Designing a minibinder against a DinB-like protein

A tyrosine, flanked by small residues such as alanine and glycine, stands out on a largely helical face of the target, a DinB-like domain-containing protein from Propionibacteriaceae. Charged side chains line the edges of this site.

Target sequence: MNAIDLMQDCFVRVSDTLPHLLDGLSGDDLLWRPGPKANPMAWLVWHISRCEDSELDALTDIPQAWGQGWQQKFALPYPPEDGGYGQTNEQVAAFNVSDPDLLLGYFYAASARAAKVLEQERAKDLDRIVDTNWNPPVKAGTRLVSVANDITQHLGALGYVRGLVETR

Starting minibinder, 77 residues: SDDDEEITKLVIAALRYAQQAAKAKANVRRSDDDADEEELEKYKELIDKLMELIEKVEEDEEAYEELKELVEELENN

A model of the two together, with the target as the first chain:
Amino acid sequence: MNAIDLMQDCFVRVSDTLPHLLDGLSGDDLLWRPGPKANPMAWLVWHISRCEDSELDALTDIPQAWGQGWQQKFALPYPPEDGGYGQTNEQVAAFNVSDPDLLLGYFYAASARAAKVLEQERAKDLDRIVDTNWNPPVKAGTRLVSVANDITQHLGALGYVRGLVETR
Amino acid sequence: SDDDEEITKLVIAALRYAQQAAKAKANVRRSDDDADEEELEKYKELIDKLMELIEKVEEDEEAYEELKELVEELENN
């Protein structure tokens, strides 16, 4: 297995697990918050998808799935570019998409774009600089690891909230 | 509109099958068997075809019909 095979395996583990975590839940379950500062499952699914979609922009010219119809389908009361990072409790409380088919549709679209990006990276130098807004500047391989790590951490949070939903 | 909802439902179904194919492909790679390169290529071809049709479905009536047929075939198998 080369580095891209390893990254693909990490991304597939997220896309294989995430849909299962929504099984059997109602829209009310998906919007339930464990506490006043906690994120509901629906928000976490959207946030995972936004991270996977937006954080790969430095690697590709493929447009984000969000801007290819999904933003309009979600119709969130947020600026178009908002991915949930640093949102206030009021912003999180305003998240109102609870249809699991819609949540998963965008997640699958973001994951499909990520898979294309990973395949294109096979022919590229993973040591090339892709983002100069950081110190040190971000290499392509570092960005891939960062995205995989970020979506996996939020998947863990999603699984934990699922457990809380079931025992509340 | 009804047409937009129908296209959206079809796209979501097709994306789910693409994800299932990606999982199956990953499972073949995890095997220590002399990996069936033919099987890996079949999953790759299916994913590529689904994604191509999804990209065209809103603007190309032939792509819509082809995607609908492909999803129906996958549902029956």

The binder's first helix lies across the target's Tyr108, while its second reaches Ala112. All structures and binding effects here are computed predictions, with nothing measured. Each mutant is compared with the parent sequence, the best design up to that point.

1. I7K+I54V is likely to benefit binding, and becomes the parent sequence. Neither position, in the first and second helices respectively, touches the target steadily before or after. Binder Arg29 gains contact with target Asp5, but the contacts offer no direct explanation, and neither mutation can be credited alone.

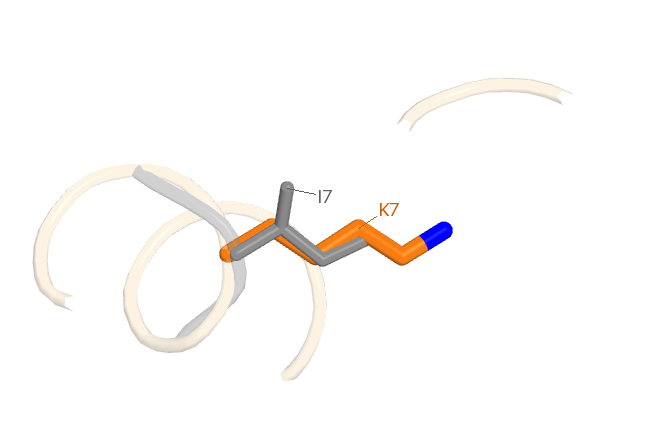
The I7K site, with the old side chain gray and the new one orange; target residues, blue in these close-ups, are too distant to appear. Each close-up shows one of several predicted models, with close polar atoms joined by dashes; the discussion ignores those that don't recur across predictions.

2. The L15I mutant is expected to bind far less tightly than the parent sequence. Leu15, in the first helix, rests against target Tyr108 and Ala109; with isoleucine, no reliable binding arrangement emerges. Both are hydrophobic, so shape probably matters: isoleucine branches closer to the backbone.

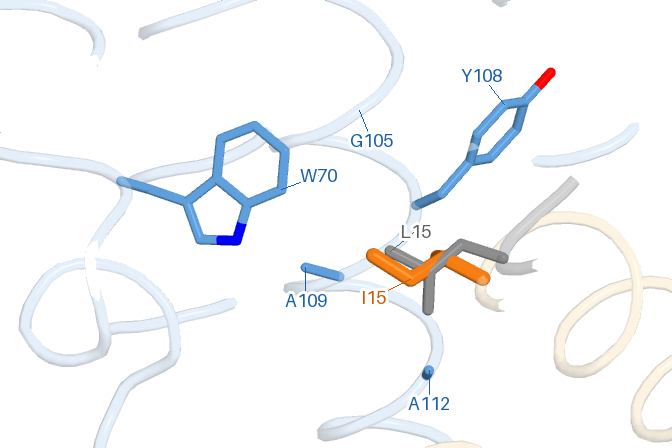
L15I beside target Trp70, Tyr108 and Ala109.

3. With I12L+E55P, predicted association is on par with the parent sequence, which is kept. Binder Ile12 touches target Trp70, Asp101 and Gly105, whereas leucine touches Asp101 and Tyr108. Second-helix position 55 merely grazes the target either way. Binder Asp48 gains a salt bridge to target Lys116 and binder Thr8 loses target Lys73, so gains and losses may cancel.

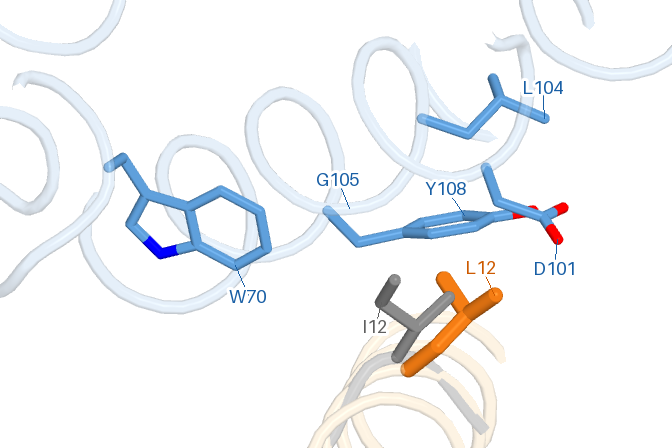
I12L among target Trp70, Asp101, Gly105 and Tyr108.

4. The model says R29T leaves the interface about as strong, and it is not adopted. First-helix Arg29 forms a salt bridge with target Asp5 and a hydrogen bond with Gln8, but lies near positive Arg122. Threonine simply touches Met1 and Asp5, perhaps shedding attraction and repulsion together.

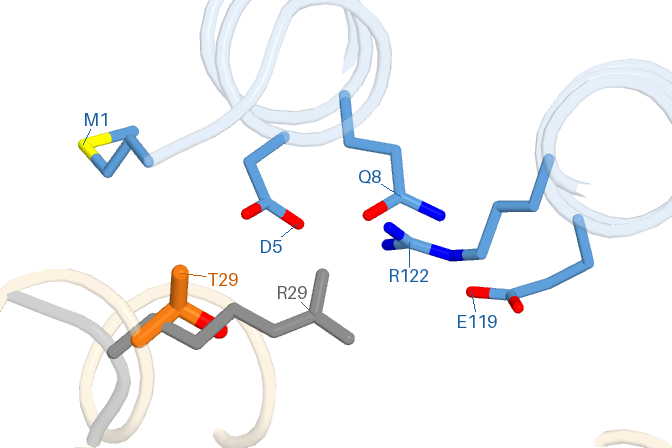
R29T near target Met1, Asp5, Gln8 and Arg122.

5. L15K is likely to be very detrimental to binding. Leucine's contacts with target Tyr108 and Ala109 again give way to an uncertain placement of the binder. Burying a charge on this nonpolar patch is presumably costly; with L15I, this suggests that both shape and hydrophobicity count.

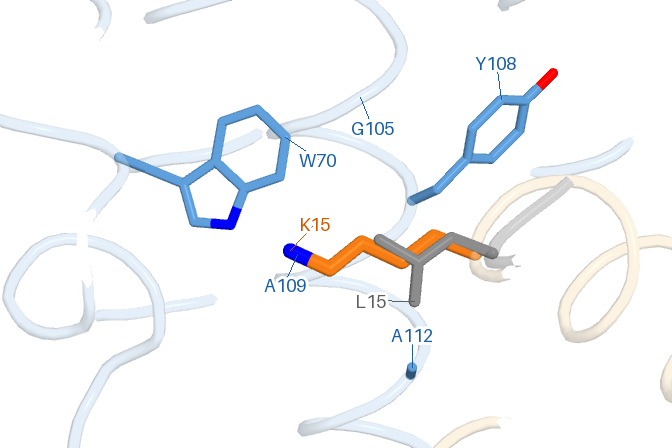
L15K, overlaid on the parent's pose, beside target Tyr108 and Ala109.

6. The K44E mutant is expected to bind more tightly, and becomes the parent sequence. Second-helix Lys44 has no steady partner, while glutamate touches target Glu119. Like charges should repel, so that contact does not explain the gain. Binder Met51 also picks up target Arg113 and Lys116, hinting that the helix settles better.

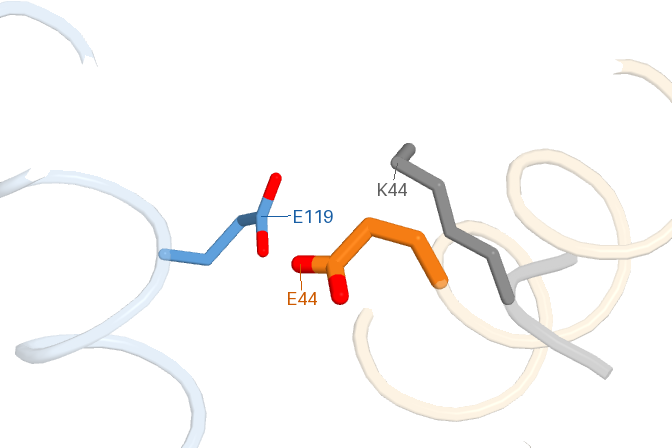
K44E beside target Glu119.

7. With Q19N, predicted association is favored, and the mutation is carried forward. First-helix Gln19 hydrogen-bonds to target Ser15 and leans on Tyr108. The shorter asparagine keeps the Tyr108 contact but bonds instead to that residue's backbone and to Ser111, while binder Ile12 also reaches Tyr108. The shorter amide seems to draw the binder snugly against this target helix.

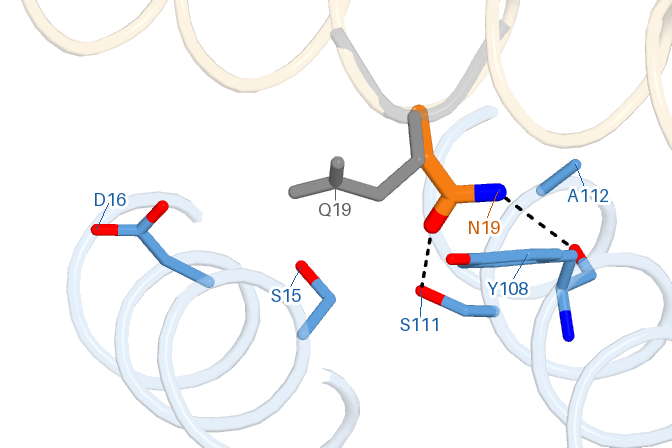
Q19N among target Ser15, Tyr108 and Ser111.

8. The model says I47F leaves binding about the same, so the parent sequence stands. Second-helix Ile47 only brushes target Lys116, whereas phenylalanine lies against Ala112, Ala115 and Lys116. Binder Asp48 loses its salt bridge to Lys116, which may offset the added packing.

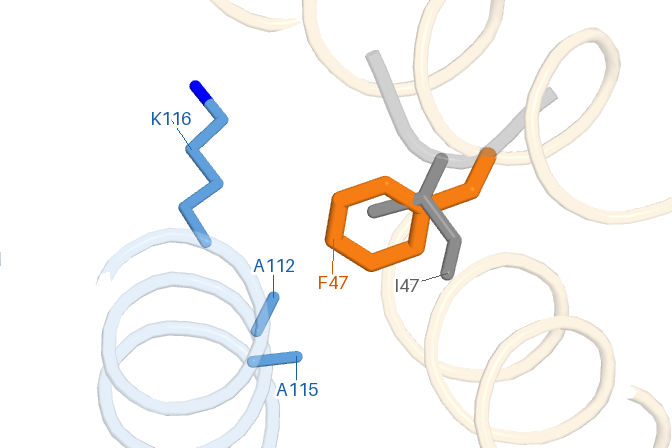
I47F beside target Ala112, Ala115 and Lys116.

9. N19E is likely to harm binding greatly. Glutamate still touches target Tyr108, but trades asparagine's bonds to the Tyr108 backbone and Ser111 for one to Ser15. Binder Ile12 loses Tyr108 too. Length alone seems an insufficient explanation, since the similarly sized glutamine served earlier; the negative charge probably adds a penalty.

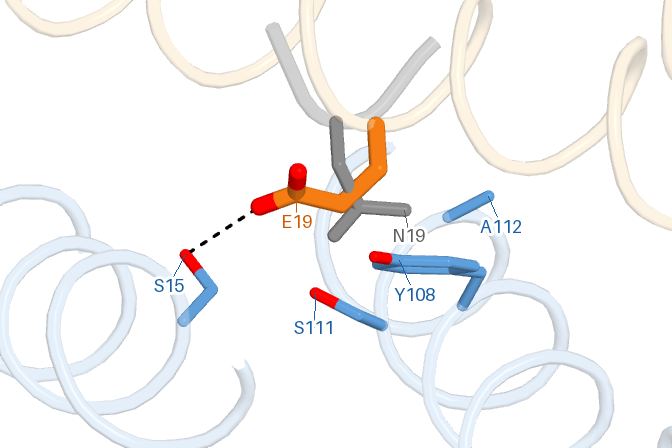
N19E among target Ser15, Tyr108 and Ser111.

10. The K23P+R29W mutant is expected to bind much less tightly. Both first-helix positions lose salt bridges, Lys23 to target Asp16 and Arg29 to Asp5. Proline merely touches Asp16, tryptophan hardly reaches Asp5, and binder Asn19 loses its bonds to Tyr108 and Ser111. Proline may distort the helix, though neither mutation is tested alone.

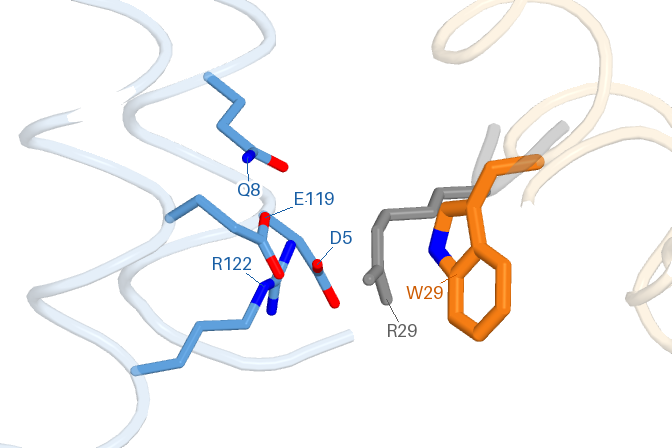
R29W near target Asp5, Gln8 and Arg122.

11. With N19D, predicted association is disfavored. Aspartate keeps the contact with target Tyr108 and the bond to Ser111, but loses the bond to the Tyr108 backbone. It matches asparagine's size yet cannot donate a hydrogen bond to a backbone carbonyl, which plausibly explains the loss.

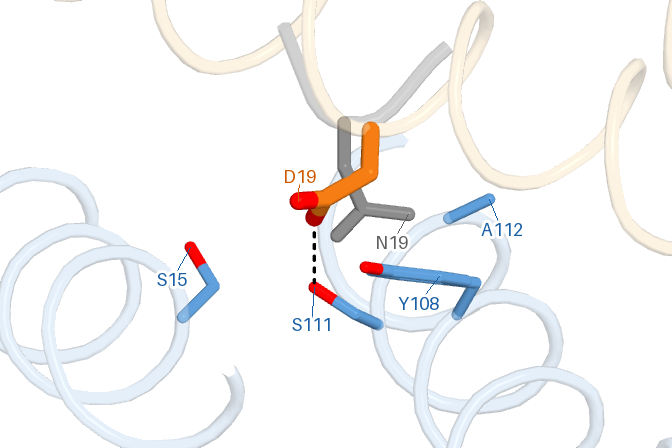
N19D beside target Tyr108 and Ser111.

12. The model says E58S makes little difference to binding, and it is set aside. Glu58, in a binder loop, only skims target Lys73, and serine has no steady partner. This peripheral contact appears dispensable.

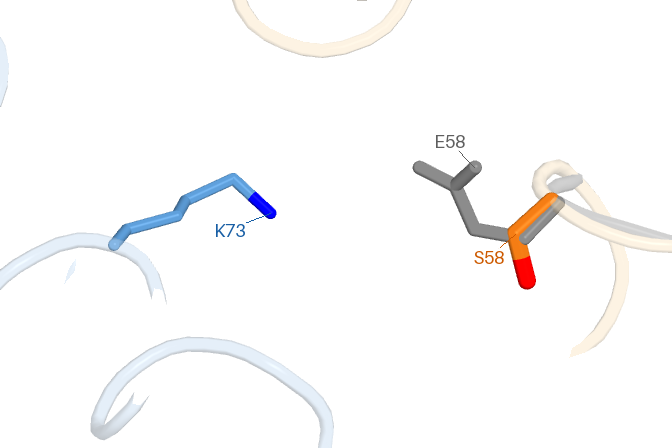
E58S near target Lys73.

13. M51Q is likely to be strongly detrimental to binding. Second-helix Met51 lies against target Ala112, Arg113 and Lys116. Glutamine keeps only Ala112, adding a hydrogen bond to its backbone, while binder Asn19 loses target Ser111. Alanine and the carbon stems of arginine and lysine probably prefer a nonpolar partner.

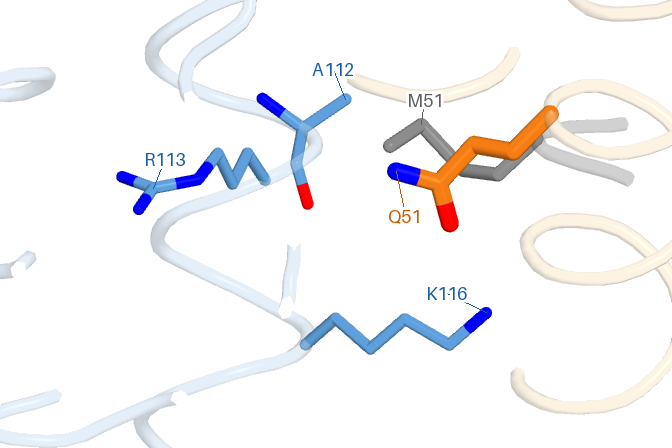
M51Q beside target Ala112, Arg113 and Lys116.

14. The N19D+E44K mutant is expected to bind far less tightly. Aspartate bonds to target Ser15 and Ser111 but misses the Tyr108 backbone. The restored Lys44 has no contact with target Glu119, and binder Asp48 loses its bridge to Lys116. The drop exceeds that of N19D alone, supporting a benefit from Glu44.

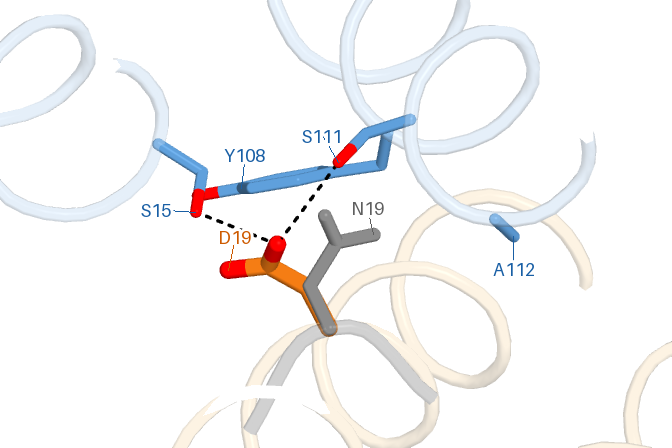
N19D among target Ser15, Tyr108 and Ser111.

15. With N19H+D48W, predicted association is strongly disfavored. Histidine touches target Ser15, Asp16 and Tyr108, bonding to Ser15 in place of the Tyr108 backbone and Ser111. Second-helix Trp48 rests on target Lys116 but cannot form aspartate's salt bridge. Either loss could be responsible.

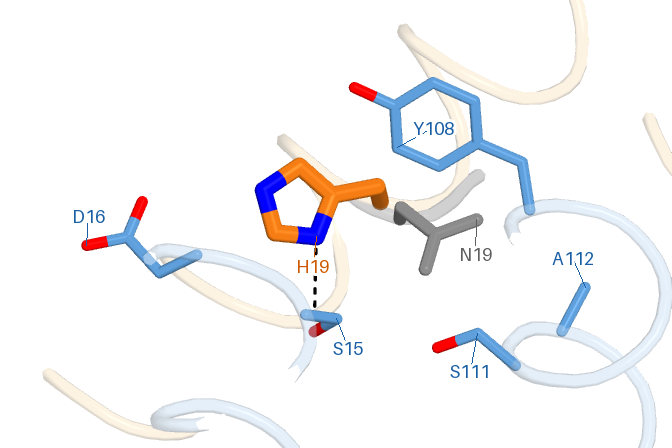
N19H among target Ser15, Asp16, Tyr108 and Ser111.

The best design overall carries I7K+Q19N+K44E+I54V. It is predicted to bind far better than the starting design, with a confidently modelled interface.

Final sequence: SDDDEEKTKLVIAALRYANQAAKAKANVRRSDDDADEEELEKYEELIDKLMELVEKVEEDEEAYEELKELVEELENN

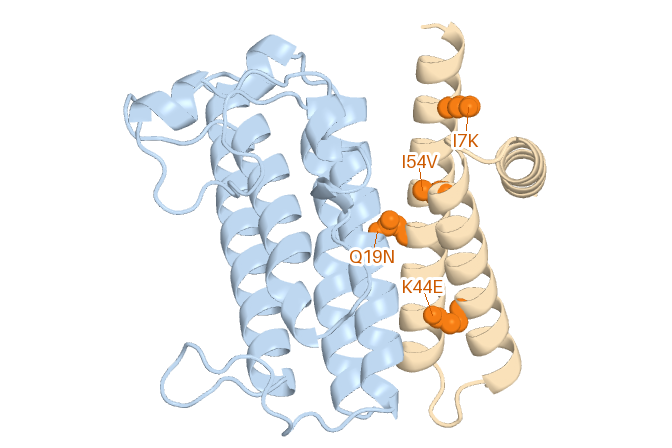
The final complex, with the target pale blue, the binder pale orange and the mutated side chains as orange spheres.

The predictions favor a binder built around target Tyr108, with binder Ile12, Leu15, Arg16 and Asn19 against it. Position 15 favors leucine over isoleucine or lysine. Position 19 favors a short, neutral amide that bonds to the target's Tyr108 backbone and Ser111. On the second helix, position 51 favors nonpolar methionine over target Ala112, Arg113 and Lys116, and position 44 favors glutamate over lysine, for unclear reasons.

At the rim, binder Lys23, Lys25, Arg30 and Asp48 pair with target Asp16, Glu119, Asp9 and Lys116, respectively, though none is tested alone. Positions 29, 47 and 58 tolerate some change. The predictions argue against acids at 19, a polar replacement at 51 and, less certainly, proline at 23 or bulky rings at 19, 29 and 48.